# Designing a minibinder for a DUF4442 protein

Our target was the DUF4442 domain-containing protein from Verrucomicrobiaceae.

Target sequence: MDITALPFNQFIGVERATEEGRTLALPEGARYTNHLGTVHASALMSLAEASSGDALIRALGDLPIPIVPVVRRFECKFRKPARGRLTSSASLSYQVCSHLRQSIAAKGRATAEIAVDIHDEADTHVLSAVVEWFIAKH

Starting binder: RRRAIVIIITAWRDDDGDQNVRMELHDDDDDALDEFSLFSLLARPFGDPERFFYYLYLIIDELLDRNSGTVVIVIYRD

In silico complex, binder last:
């Protein structure tokens, strides 16, 4: 699955990052940027949620059973005003990925907390978020 | 019988003076959802992503302007 293909994420304009060590990006867009060039909190939140979903999909990989992942909790802190192109960082350790896959195989469900950081065009750390996912067998 | 999904959105300013937002989805039937993205789930009742984004934009503006507060969104499903 490609998280950037979901209709909401397409509307927002989420794309894959090209920067080293980054996950997703959000190009500057007039619909969520004010006249001072500051990116609106809702766009930052949208990028963070999408980035956590991308990291989860990669962590789950190919599973022998169908699953449905759902966000149950999203929490974020706005650290600095954001300007221009945004990039995100979200990843899971190998140990966490292995544990998630084992839990799904054994119990048909798992939970995961995924941390996301967003930097703006000037590489300022503008947002940190934690997203809690619940995964269940379909 | 109507089924409800409740989303609670809370905003606050922490000890460092930074603004925070939390969104919590409350649904006792943990395998009844067929949409895995929170924002995609929230967008479905609006018919298109643009209408939902505008609604989210306004909610977040209001909460952050007040530096504290809670909004409860109830989505009924048949």
């Amino acid at each position: 699955m490609d998280i950037t293909a979901l209709p909401f994420n397409q509307f927002i304009g989420v794309e894959r990052a090209t920067e080293e060590g980054r996950t997703l990006a959000l190009p500057e867009g007039a619909r969520y940027t004010n006249h001072l060039g500051t990116v609106h909190a809702s766009a930052l939140m949208s990028l963070a949620e999408a980035s956590s979903g991308d990291a989860l999909i990669r962590a789950l990989g190919d599973l022998p059973i169908p699953i449905v992942p759902v966000v149950r909790r999203f929490e974020c802190k706005f650290r600095k005003p954001a300007r221009g192109r945004l990039t995100s960082s979200a990843s899971l350790s190998y140990q966490v990925c292995s544990h998630l896959r084992q839990s799904i195989a054994a119990k048909g469900r798992a939970t995961a907390e995924i941390a996301v950081d967003i930097h703006d065009e000037a590489d300022t750390h503008v947002l940190s978020a934690v997203v809690e996912w619940f995964i269940a067998k379909h | 019988r109507r089924r409800a999904i409740v989303i609670i959105i809370t905003a606050w300013r922490d000890d460092d003076g930074d603004q925070n937002v939390r969104m919590e989805l409350h649904d006792d039937d943990d395998d009844a959802l067929d949409e895995f993205s929170l924002f995609s789930l929230l967008a479905r009742p609006f018919g298109d992503p643009e209408r939902f984004f505008y609604y989210l934009y306004l909610i977040i503006d209001e909460l952050l302007d007040r530096n504290s507060g809670t909004v409860v969104i109830v989505i009924y499903r048949d």

Every structure and outcome here was computed, not measured, and rests on a prediction of how well the two proteins fit together.

## The second strand and its neighbors

The first round put methionine in place of the binder's Arg22, glutamine in place of Asp30 and leucine in place of Ile60. If tested, this variant should come out about level with its parent, the best design so far. Met22 gave up a salt bridge to target Glu75 but also removed a positive charge beside target Arg73, perhaps an even trade. Gln30 let go of target Phe134, while Leu60 still lay against target Met45. We kept the starting design.

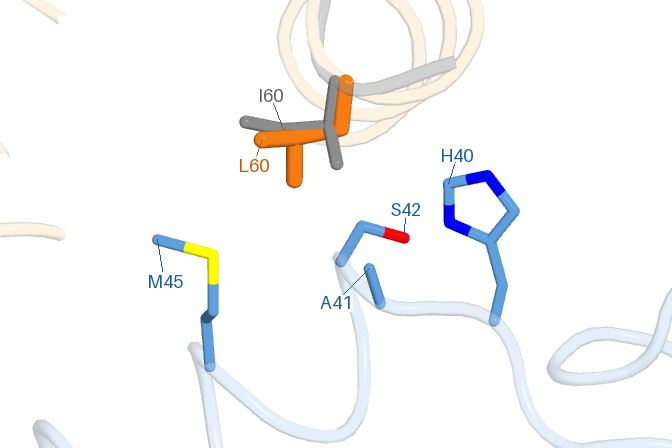
Leucine (orange) in place of binder Ile60 (gray), with target His40, Ala41, Ser42 and Met45 in blue. Only one of the repeated predictions is pictured each time, with dashes for its possible hydrogen bonds; a bond that most other predictions lack is treated as absent in the text.

When we modeled tryptophan in place of Arg22, aspartate in place of Glu24, proline in place of Leu38 and tyrosine in place of Ser40, the complex was greatly destabilized. Trp22 lost the bridge to target Glu75. Proline has no backbone amide hydrogen to donate, which probably explains why the hydrogen bond from position 38 to target Glu49 also went.

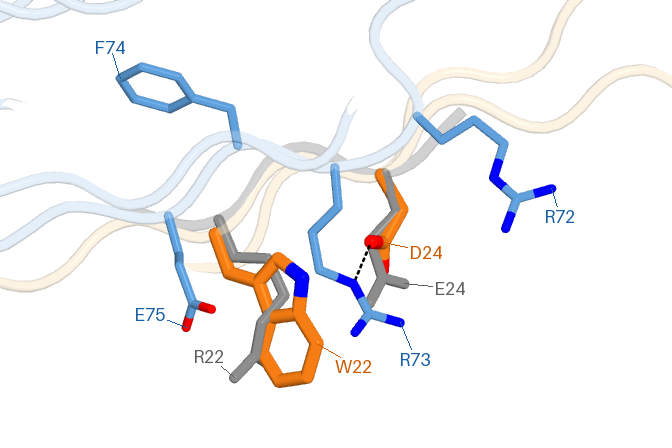
Tryptophan and aspartate in place of binder Arg22 and Glu24, with target Arg73 and Glu75.

## The loop before the first helix

Next, we gave the parent serine in place of Asp14, glutamine in place of Glu24 and isoleucine in place of Phe36. The variant was predicted to be the weaker binder. Removing the acids broke salt bridges to target Lys77 and Arg73. Ile36 gained a backbone hydrogen bond to target Val71, but left the greasy patch around target Met1, Pro69 and Trp133.

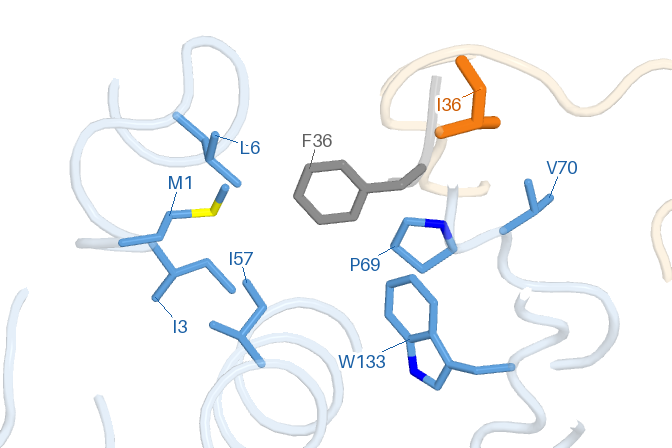
Isoleucine in place of binder Phe36, with target Met1, Ile3, Pro69 and Trp133.

With tyrosine in place of Glu24, leucine in place of Phe36, alanine in place of Leu38 and methionine in place of Pro49, predicted binding suffered badly. Again the bridge to target Arg73 went. Leu36 no longer reached target Ile57 or Trp133, and Ala38 held target Glu49 only through its backbone, so thinner packing may have added to the cost.

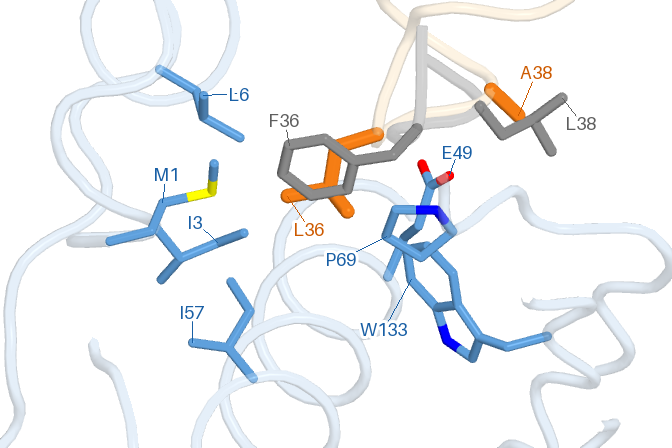
Leucine and alanine in place of binder Phe36 and Leu38, with target Met1, Glu49 and Pro69.

## The paired strand and the second helix

The next mutant carried methionine in place of Asn20, leucine in place of Glu24, proline in place of Leu33 and asparagine in place of Phe53; computed binding was diminished. Consider where Phe53 had sat: among target Phe8, Phe11, Ile12, Tyr32 and Ser42, a largely hydrophobic setting suited to a ring. Small, polar asparagine kept only Phe11, and Leu24 could not bridge to target Arg73.

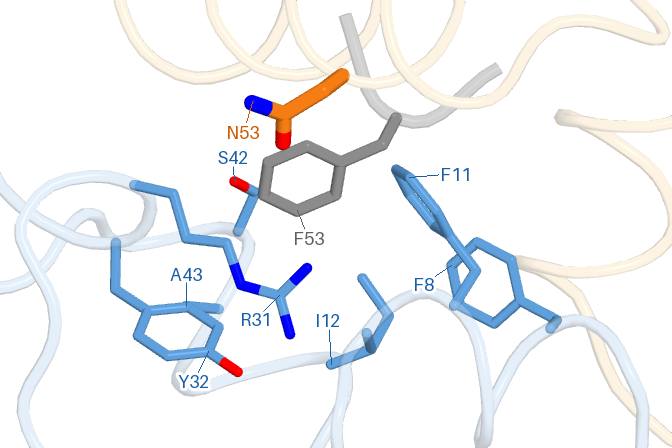
Asparagine in place of binder Phe53, with target Phe8, Phe11, Ile12 and Tyr32.

Then came aspartate in place of Asn20, glutamine in place of Met23, aspartate in place of Glu24 and methionine in place of Leu25: probable impairment, and severe. The variant could not be placed reliably on the target, so we had no new contacts to read. Met23 had rested on target Met45 and Phe74, where a polar amide may fit poorly.

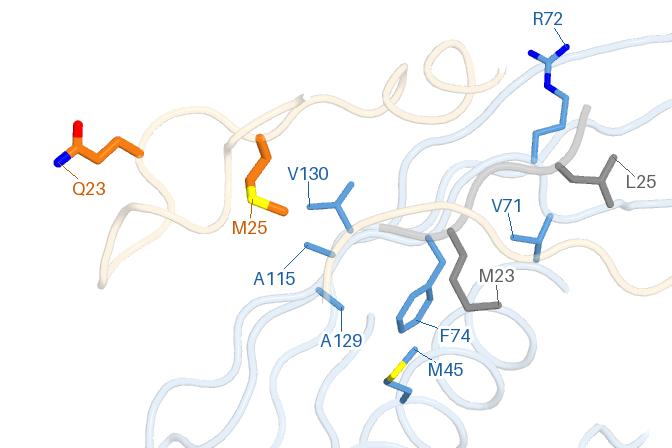
Glutamine and methionine in place of binder Met23 and Leu25, overlaid on the parent's pose, with target Met45, Arg72 and Phe74.

Suppose we tested glutamate in place of Asp16, histidine in place of Gln19, glutamate in place of Val21 and leucine in place of Phe53. That variant should come out far behind the parent. Its position, too, was uncertain. Val21 had nestled against target Met45 and Phe78, so burying a charge there was one plausible culprit.

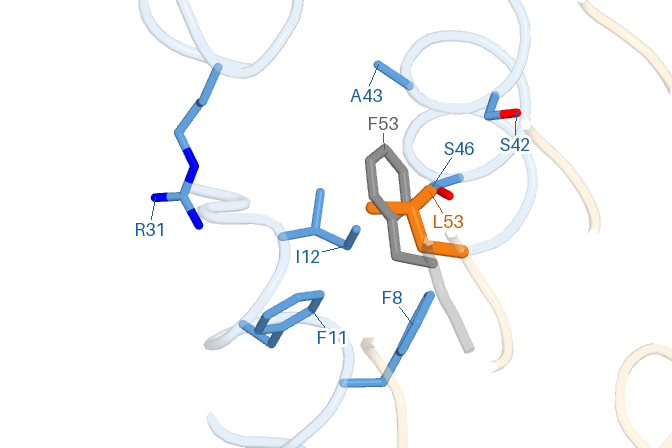
Leucine in place of binder Phe53, with target Phe8, Phe11 and Ile12.

When tryptophan in place of Met23, methionine in place of Leu38, isoleucine in place of Phe52 and glutamine in place of Phe53 were modeled, the complex was destabilized. The binder shifted. Met38 lost the hydrogen bond to target Glu49, Ile52 came away from target Phe8, and Gln53 touched Phe8 alone. The helix's two rings may have helped hold the original pose.

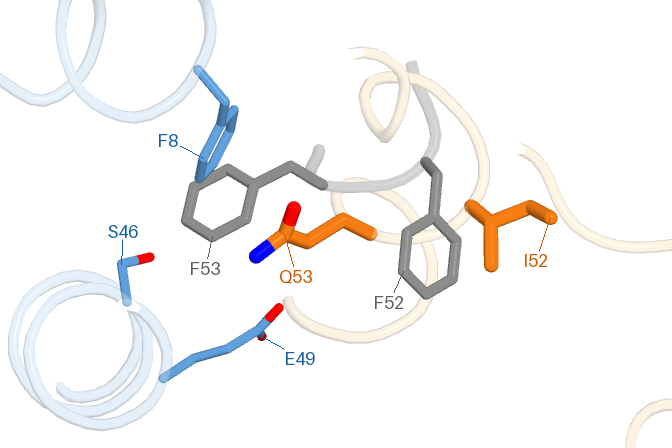
Glutamine and isoleucine in place of binder Phe53 and Phe52, with the parent overlaid on the new pose beside target Phe8, Ser46 and Glu49.

Still working from the starting design, we built a variant with asparagine in place of Gln19, phenylalanine in place of Leu56 and valine in place of Tyr57. It was predicted to be the stronger binder, and became the parent. Asn19 kept the backbone pairing with target Phe78, and Val57 stayed against target His40. Phe56 reached beyond target Ser42 to Met45, while binder Asp18 gained a salt bridge to target Lys77 and binder Glu24 lost its own to target Arg73. The larger ring may have filled space, but no mutation was tried alone.

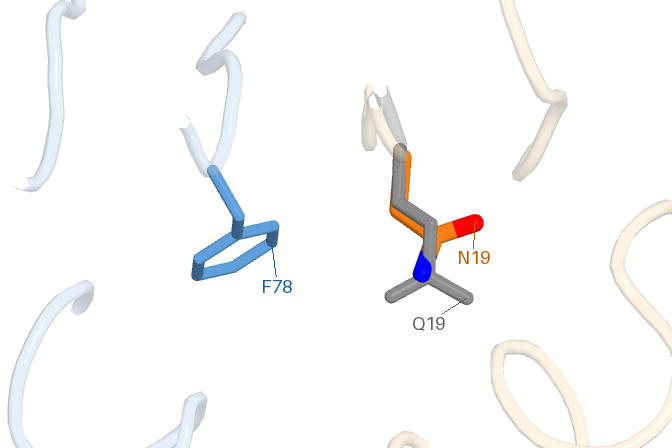
Asparagine in place of binder Gln19, with target Phe78.

As for arginine in place of Glu24, valine in place of Leu25, methionine in place of Glu35 and histidine in place of Phe53, predicted binding fell far below the new parent's. The more polar His53 kept target Phe11 and Ile12 but lost Phe8 and Ser42. Arg24 set a like charge against target Arg73, and the bridges from binder Asp16 and Asp18 to target Lys77 disappeared.

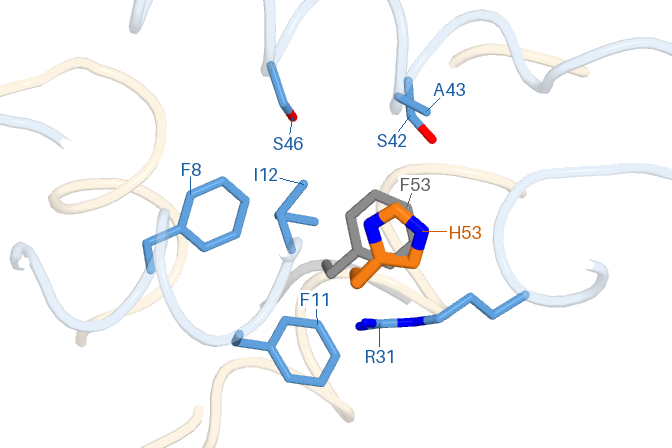
Histidine in place of binder Phe53, with target Phe8, Phe11, Ile12 and Ser42.

## In and around the first helix

Our next mutant had aspartate in place of Glu35, histidine in place of Phe39 and alanine in place of Ile60; modeled binding was diminished. Phe39 had sat against target Phe8, Ser46 and Glu49. In the shifted complex, His39 met target Val68 instead, and binder Val21 lost target Met45 and Phe78. That suggested an anchoring role for Phe39.

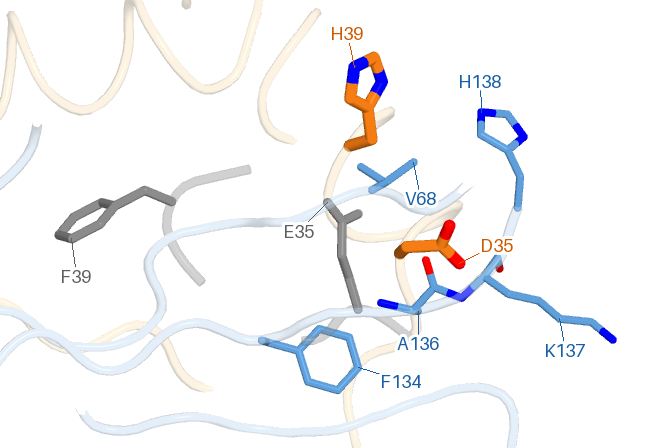
Histidine and aspartate in place of binder Phe39 and Glu35, with the parent overlaid on the new pose beside target Val68 and Phe134.

What about histidine in place of Asn20, proline in place of Phe36 and isoleucine in place of Leu38? The prediction was a probable wash, and the parent stayed. Pro36 gave up several hydrophobic contacts, but kept target Met1, picked up Trp133 and formed a backbone hydrogen bond with Val71, which may have compensated. Ile38 preserved the backbone bond to target Glu49.

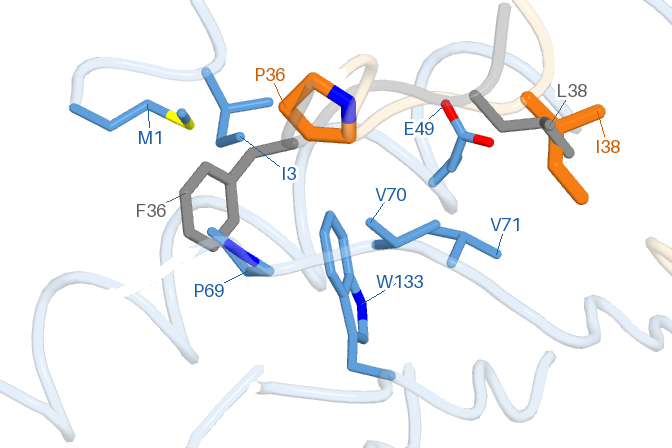
Proline and isoleucine in place of binder Phe36 and Leu38, with the parent overlaid on the new pose beside target Met1, Glu49, Val71 and Trp133.

If leucine in place of Phe36, valine in place of Glu50 and glutamate in place of Leu64 were tested, the variant should trail the parent by a wide margin. Leu36 also bonded to the backbone of target Val71, so that bond guaranteed nothing. Glu64 put a charge where leucine had grazed target Ala41 and Phe78, and binder Asp18 lost its bridge to target Lys77. These modest changes did not fully explain the drop.

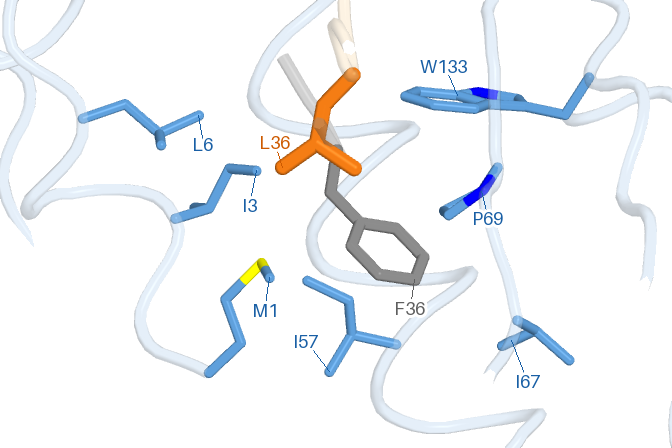
Leucine in place of binder Phe36, with target Met1, Leu6 and Pro69.

When we modeled aspartate in place of Glu24, glutamate in place of Asp30, proline in place of Phe36 and glutamine in place of Ser40, the complex was stabilized, and we carried all four forward. Asp24 restored the bridge to target Arg73, Pro36 again bonded to target Val71, and Glu30 made no lasting contact. Where serine had touched target Leu6, the longer Gln40 lay on Pro7 and hydrogen-bonded to the backbone of Phe8. The new polar contacts may have helped, though Asp24 had also appeared in two losing rounds.

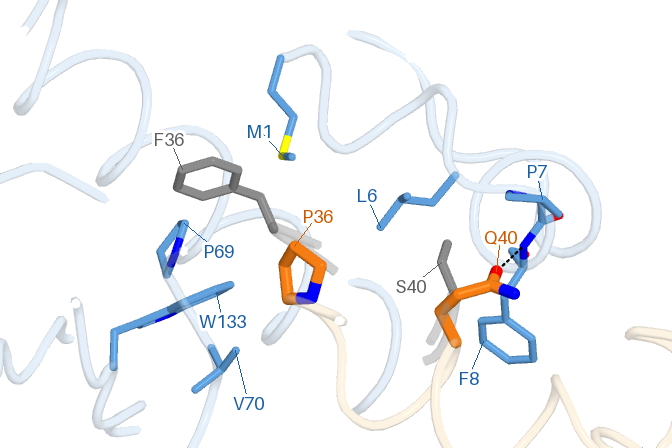
Proline and glutamine in place of binder Phe36 and Ser40, with target Met1, Pro7, Phe8 and Trp133.

From that parent came a variant with valine in place of Asp18, phenylalanine in place of Gln40, isoleucine in place of Pro49 and tyrosine in place of Phe52. It was predicted to be much the weaker binder. Phe40 and Ile49 both lay against target Pro7 and Phe8, but the glutamine's hydrogen bond was gone, as were the bridges from binder positions 16 and 18 to target Lys77. Extra grease apparently could not replace them.

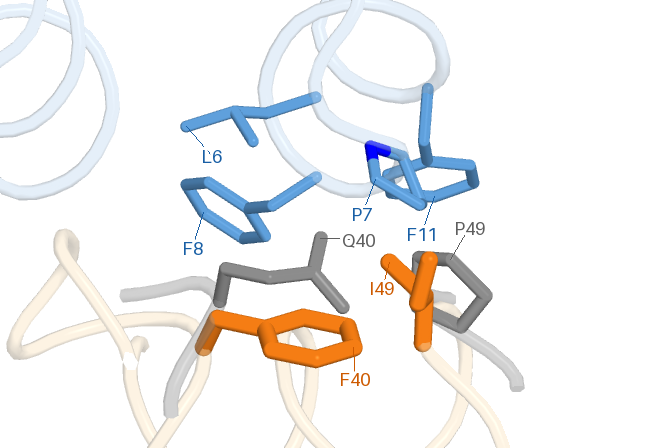
Isoleucine and phenylalanine in place of binder Pro49 and Gln40, with target Pro7, Phe8 and Phe11.

With aspartate in place of Asn19, glutamate in place of Leu33, tyrosine in place of Phe39 and histidine in place of Phe52, predicted binding suffered heavily. Tyr39 left the site by target Phe8 and Met45 for Pro69, Val70 and Val71, perhaps because its hydroxyl did not fit. Glu33 lost target Val70, and binder Pro36 lost its bond to target Val71.

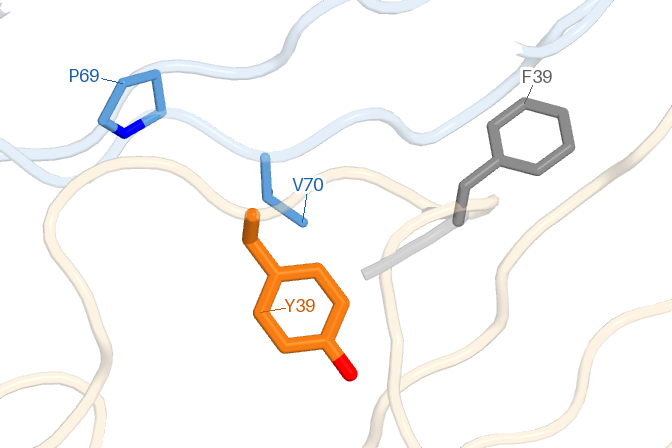
Tyrosine in place of binder Phe39, with the parent overlaid on the new pose beside target Pro69 and Val70.

## The whole interface

The best design combined the mutations of rounds nine and fourteen, and was predicted to bind far better than the start.

Final binder: RRRAIVIIITAWRDDDGDNNVRMDLHDDDEDALDEPSLFQLLARPFGDPERFFYYFVLIIDELLDRNSGTVVIVIYRD

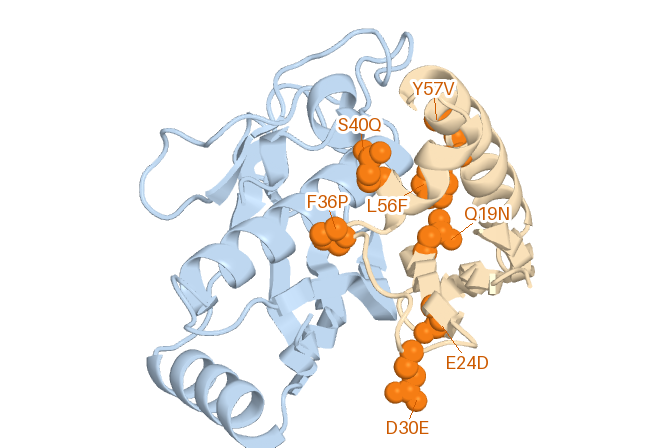
The final complex, with the target pale blue, the binder pale orange and side chains changed from the start as orange spheres.

So what did this target want? Mutations always came in groups, so each lesson is an inference. The predictions favored a strand pairing with the target's backbone through binder positions 19, 21, 23 and 25, with hydrophobic Val21 and Met23 covering target Met45. They favored acids at binder positions 14, 16 and 18 for target Lys77, and at 24 for target Arg73.

On the binder's helices, they favored phenylalanines at 39, 52 and 53 around target Phe8, and another at 56 against target Met45. Nearby, they favored a free backbone amide at 38 and a hydrogen-bonding glutamine at 40, with proline or phenylalanine at 36. They went against designs that made the hydrophobic anchors polar, removed the acids facing target Lys77, or traded polar contacts for bulk.